Engineer: The target is Copper resistance protein C: MKNVLKLAFGTALFFSAWASAHVGLTSSSPEDGATLSESPTEITMNFSGDVRLAKIMLHSDDGKMHPLDFSMSMTPKAAYEIAVKNNLASGGYTVYWTAMGGDSHKISGDFSFEVK

The starting binder is: QQLSPEQKAELRQYLDELEAAYQAGDIEAEFRTYAEMNEHIDLAEPLTMPDSEEEFYATIRRLRERYLQ

Here is the predicted structure of the unmutated complex.
Amino acid sequence: MKNVLKLAFGTALFFSAWASAHVGLTSSSPEDGATLSESPTEITMNFSGDVRLAKIMLHSDDGKMHPLDFSMSMTPKAAYEIAVKNNLASGGYTVYWTAMGGDSHKISGDFSFEVK
Amino acid sequence: QQLSPEQKAELRQYLDELEAAYQAGDIEAEFRTYAEMNEHIDLAEPLTMPDSEEEFYATIRRLRERYLQ
Repeated sequence: MKNVLKLAFGTALFFSAWASAHVGLTSSSPEDGATLSESPTEITMNFSGDVRLAKIMLHSDDGKMHPLDFSMSMTPKAAYEIAVKNNLASGGYTVYWTAMGGDSHKISGDFSFEVK
Repeated sequence: QQLSPEQKAELRQYLDELEAAYQAGDIEAEFRTYAEMNEHIDLAEPLTMPDSEEEFYATIRRLRERYLQ
């Protein structure tokens, strides 16, 4: 039944899993790698725990930065919804973000999408 | 829009706090100070945390030039 040797070593060998339990981005809309048929009106981000979003930037592949309706808050949240202020032309886009996790730990990442 | 003399004094104090927090490596204090500045000072655009020392000091310089002349 449990072929993994019944966890004969079902042991601290999952160290890495414990270490990888840091808060991180678990999903977004647009999803990383998505191709959209129309300009999104908002960016959403879901984290595995509460964070304080410190920065979010939207860049198009042509090098322009696009305005987002974002301001830093001391209130930690696991979910963010951030309005895109302008209609996005067809092309590739990347969201860059930085957040503060617990214990003043900074985490950052990015995700990309295309607008047809 | 120009800040009042009181708002300018408040901004100067926030900038001193930012530099002290940054030099101490106290990113929690730095975060809190940006959030408070965004709430209490009528800046044209909300501040976010800079990604480098260069961006940090460029931000400080820009705020002084724009609002504290």

Analyst: All structures and binding outcomes here are computed predictions, and none comes from an assay.

Engineer: Are the binder edits E28→A in helix 2 and M49→D in the loop bad news for binding?

Analyst: Yes, predicted binding suffers badly. E28 originally makes a salt bridge with target R52 and a hydrogen bond to target S104, while M49 lies against target A54, hydrogen-bonded backbone to backbone. The candidate has no reliable placement. Removing one charge or putting another in a nonpolar spot could be responsible. The starting design stays.

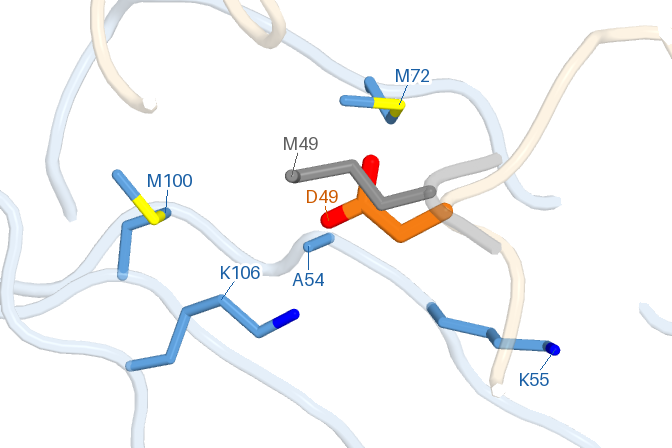
M49→D, laid onto the earlier pose near target A54, K55 and M72, with the old side chain gray, the new one orange and target residues blue. Dashes in these pictures mark polar contacts in a single prediction; the description keeps to bonds found in a majority of the models.

Engineer: Could E36→Q in helix 2 give a tighter hold?

Analyst: No, the modelled hold stays similar. Neither side chain keeps contact with the target. Binder D51 stops packing against target K55, at little apparent cost. The edit is not kept.

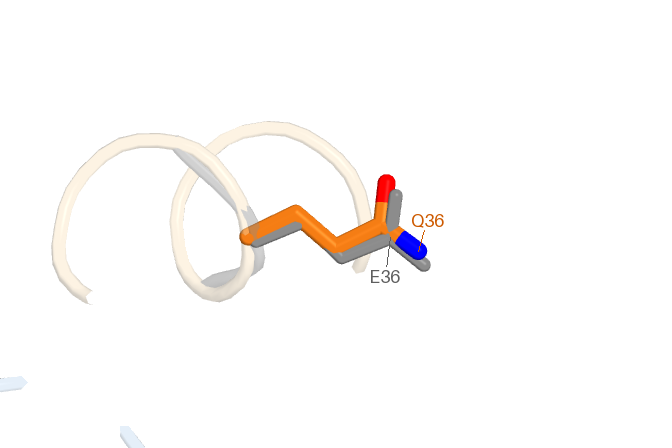
E36→Q, with no target residue near enough to draw.

Engineer: What's the effect of I27→L with Y34→R, both in helix 2?

Analyst: Positive, by prediction. Binder position 27 still meets target M100 and K106, and position 34 still meets target M72. Those unchanged partners don't explain the gain, and neither edit can take sole credit. This becomes the best design so far.

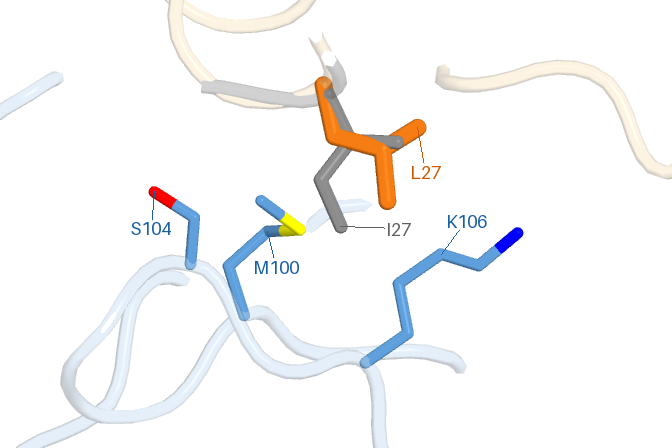
I27→L beside target M100, S104 and K106.

Engineer: How would you describe the impact of F31→Q in helix 2?

Analyst: Strongly negative, the predictions say. F31 nestles among target R52, A54, M72, S73, M74 and M100. With glutamine, no dependable binding arrangement emerges, probably because a polar amide replaces a ring well suited to methionines. F31 stays.

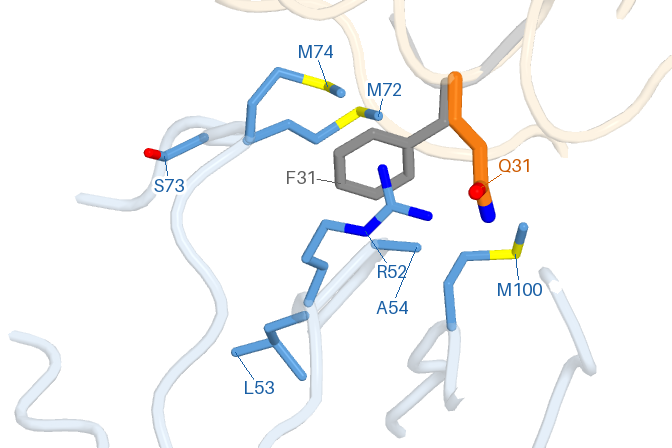
F31→Q, laid onto the earlier pose among target R52, A54, M72, M74 and M100.

Engineer: Is F31→Y, with loop edits P46→Q and M49→Y, bad news?

Analyst: Yes, computed binding drops sharply, and the candidate is discarded. Beforehand, F31 fills the methionine patch, P46 touches target S71, and M49 touches target A54 and M72. Afterward the placement is uncertain. An added hydroxyl at 31 or a ring at 49 may fit poorly, but the edits can't be separated.

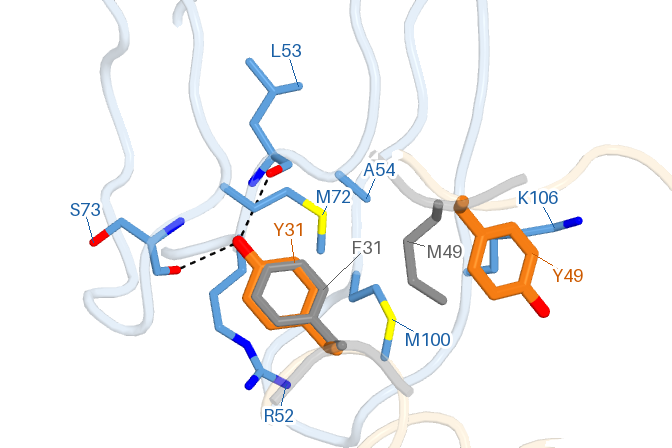
F31→Y and M49→Y near target R52, A54, M72 and M100.

Engineer: Could F31→L, L47→I in the loop and E55→N in helix 3 tighten the hold?

Analyst: No, a much looser hold is predicted, so none is kept. The edits remove the F31 ring and the charge pairing binder E55 with target K55, while the original L47 only grazes target M72. This candidate also lacks a trustworthy pose. That fits a need for phenylalanine at 31, though only the glutamine edit isolates that position.

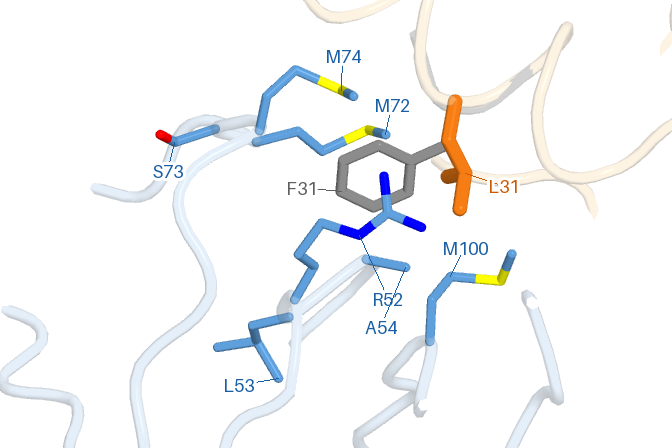
F31→L, laid onto the earlier pose among target R52, A54, M72, M74 and M100.

Engineer: Briefly, what's the effect of E28→I with E55→P?

Analyst: Very negative, as modelled. I28 touches target S104 but loses the hydrogen bond there and the salt bridge to target R52. P55 gives up the salt bridge to target K55, and proline may also disturb helix 3. Lost charge pairing is a plausible cause. Both glutamates stay.

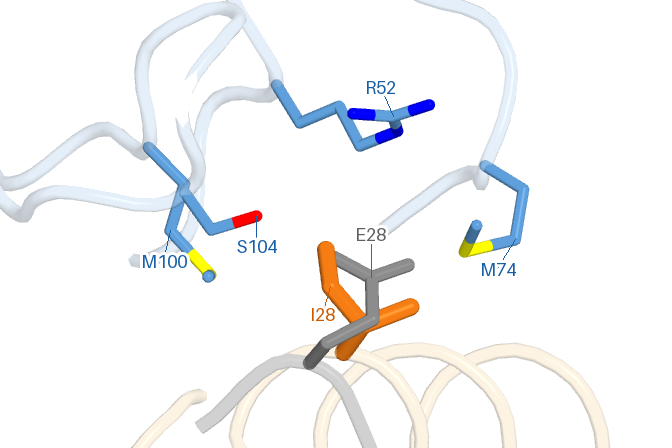
E28→I near target R52, M74, M100 and S104.

Engineer: How would you describe the impact of R34→K?

Analyst: Negligible, going by the prediction. Both long, positive side chains rest against target M72. Binder M49 loses its contact with that methionine without evident penalty. R34 is retained.

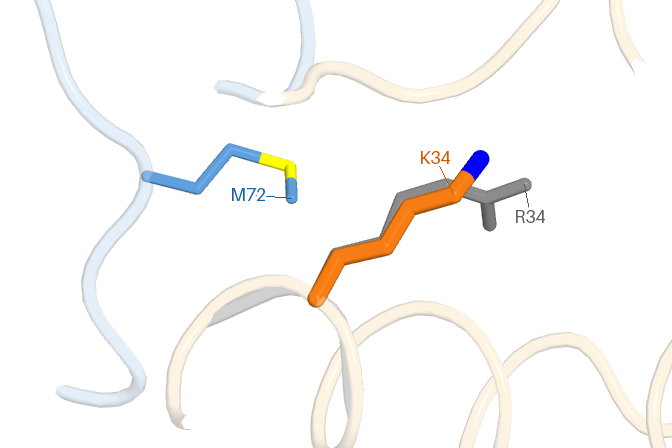
R34→K beside target M72.

Engineer: Real talk, are the loop edits P46→Q and D51→W bad news?

Analyst: Yes, predicted binding suffers greatly. Q46 keeps touching target S71 and adds a hydrogen bond to it, W51 lies against target K55, M57 and Y96, and binder T48 gains a hydrogen bond to target K55. However, the D51 salt bridge to that lysine disappears, and binder L27 leaves target K106. The new contacts apparently don't repay those losses, so both edits are dropped.

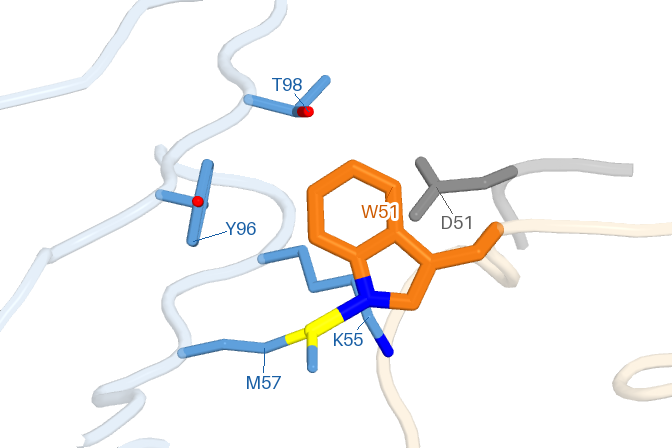
D51→W near target K55, M57, Y96 and T98.

Engineer: Could L27→F, R32→Y and N38→E, all in helix 2, give a tighter hold?

Analyst: No, the expected hold is far looser. In the best design so far, L27 meets target M100 and K106, R32 meets target M74, and N38 just brushes target S71 and M72. The candidate can't be placed with confidence, so crowding by the new rings is only a guess. It is set aside.

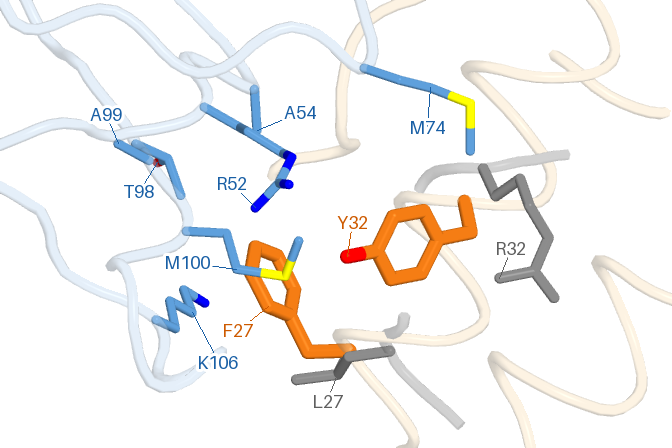
L27→F and R32→Y near target R52, M74, M100 and K106.

Engineer: What does A35→V in helix 2 do for binding?

Analyst: Helps, by prediction. Alanine reaches only target M74, whereas valine also reaches target M72 and S73. A slightly larger nonpolar group seems to fill spare room beside the methionines. The edit is carried forward.

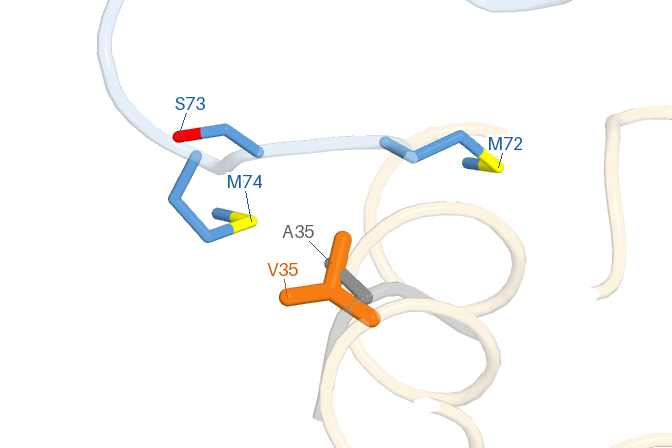
A35→V beside target M72, S73 and M74.

Engineer: How would you describe the impact of M49→A?

Analyst: Heavily negative, as computed. Alanine preserves the packing and backbone hydrogen bond with target A54 and adds a backbone hydrogen bond to target K55. But it loses target M72, and binder P50 loses its backbone hydrogen bond to target K106. Since the M72 contact also vanishes harmlessly with R34→K, methionine's bulk may matter more for seating the loop. M49 stays.

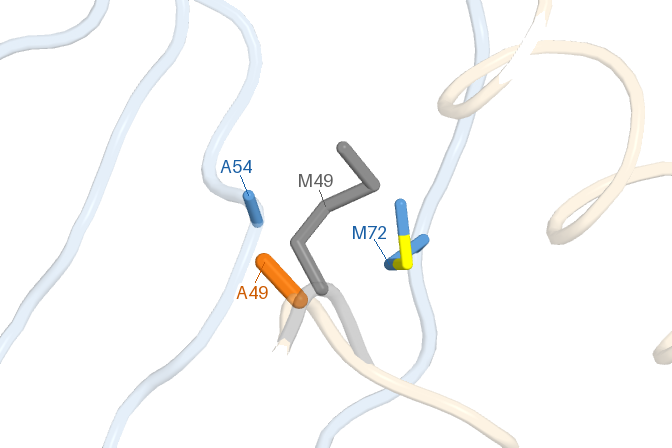
M49→A beside target A54 and M72.

Engineer: Is H40→R in helix 2, with loop edits D42→P and L43→F, bad news?

Analyst: No, good news: predicted binding rises. None of these positions holds a lasting target contact before or after, but binder D51 gains a hydrogen bond to target T98. An indirect change in loop shape is possible, with no single edit identifiable as the cause. All three join the best design so far.

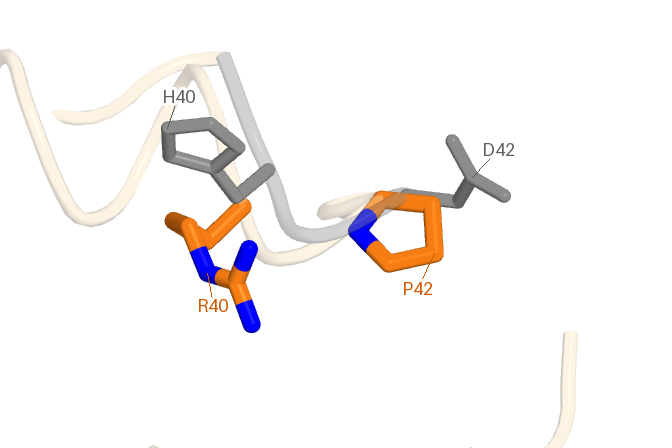
H40→R and D42→P, with no target residue near enough to draw.

Engineer: Could L27→D, R32→L and the loop edit T48→L tighten the hold?

Analyst: No, the modelled hold is much looser. D27 keeps target K106 but loses target M100, plausibly because a charge suits methionine poorly. L32 still meets target M74, and L48 still meets target K55 and F70. Elsewhere, binder F31 loses target S73 and M74, and binder V35 loses target S73. Added packing of binder E28 on target S104 and binder D51 on target K55 apparently can't compensate. Nothing is kept.

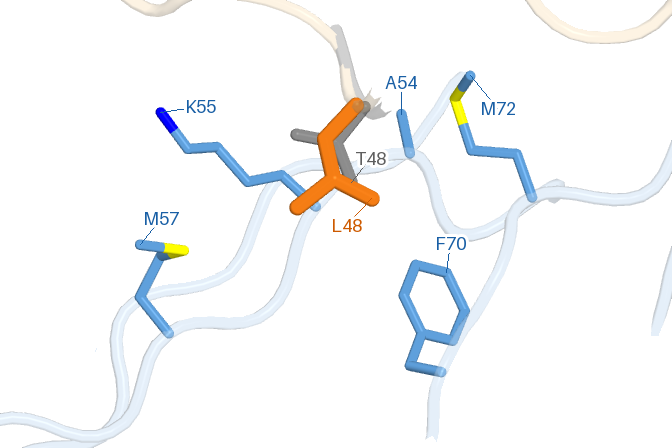
T48→L near target K55, M57, F70 and M72.

Engineer: In short, what's the effect of R32→L with V35→I?

Analyst: Sharply negative, in the prediction. Both positions keep their partners, yet binder F31 loses target M74 and binder M49 loses target M72. Isoleucine may be too bulky, but both candidates containing R32→L separate F31 from target M74, so either edit could be responsible. Neither is adopted.

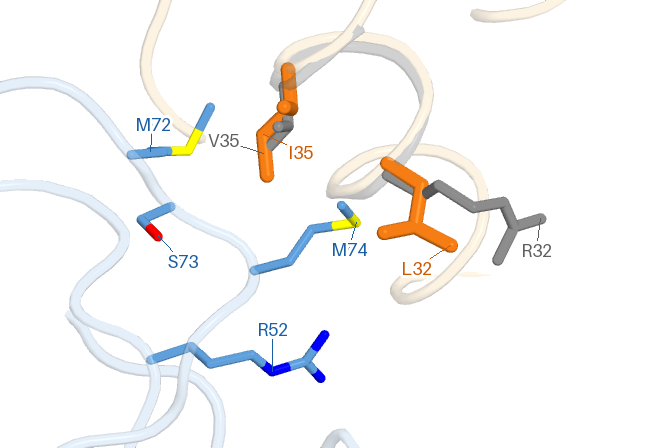
V35→I and R32→L near target R52, M72, S73 and M74.

Engineer: How would you describe the impact of T33→I in helix 2 with T48→S?

Analyst: Negligible, as far as predicted. Binder position 33 has no persistent target contact either way. The smaller S48 keeps target K55 and loses target F70, suggesting that contact is dispensable. The best design so far is unchanged.

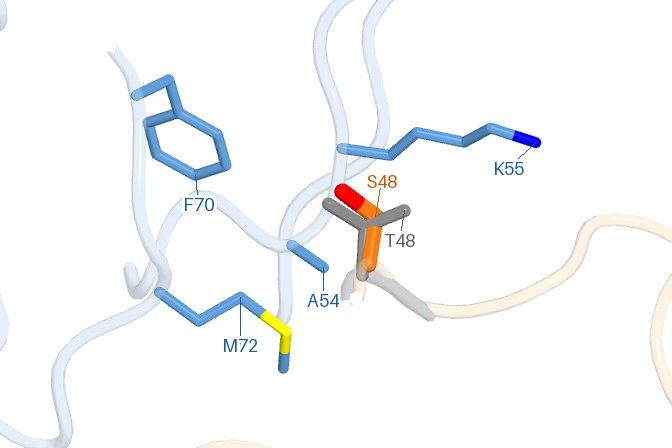
T48→S near target A54, K55, F70 and M72.

Engineer: Which design is best overall?

Analyst: The one carrying I27→L, Y34→R, A35→V, H40→R, D42→P and L43→F. It is predicted to bind far better than the start, with a confidently modelled interface: QQLSPEQKAELRQYLDELEAAYQAGDLEAEFRTRVEMNERIPFAEPLTMPDSEEEFYATIRRLRERYLQ

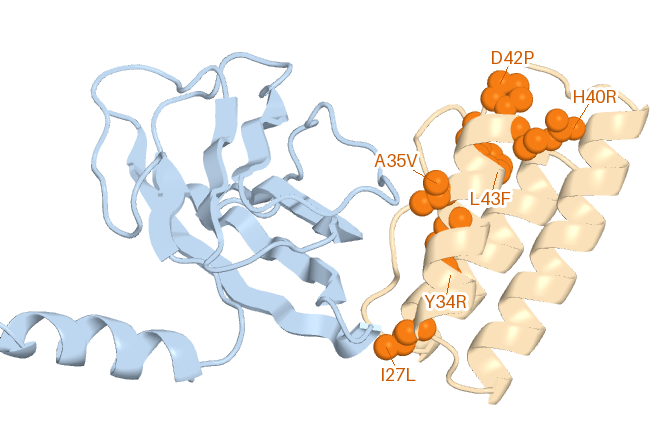
The final complex, with the target pale blue, the binder pale orange and side chains that differ from the start as orange spheres.

Engineer: What does this target want from a binder?

Analyst: The predictions favor nonpolar packing against target M72, M74 and M100. Binder helix 2 supplies phenylalanine at 31, flanked by leucine at 27, valine at 35 and long arginine side chains at 32 and 34. The loop supplies methionine at 49, with its backbone bonded to target A54. Around that patch, they favor acidic side chains: binder E28 facing target R52, and binder D51 and E55 facing target K55.

They argue most directly against glutamine at binder position 31 and alanine at 49. Candidates that remove those acids, replace R32, or put a charge or ring at 27 also fare much worse, though those edits always come with others.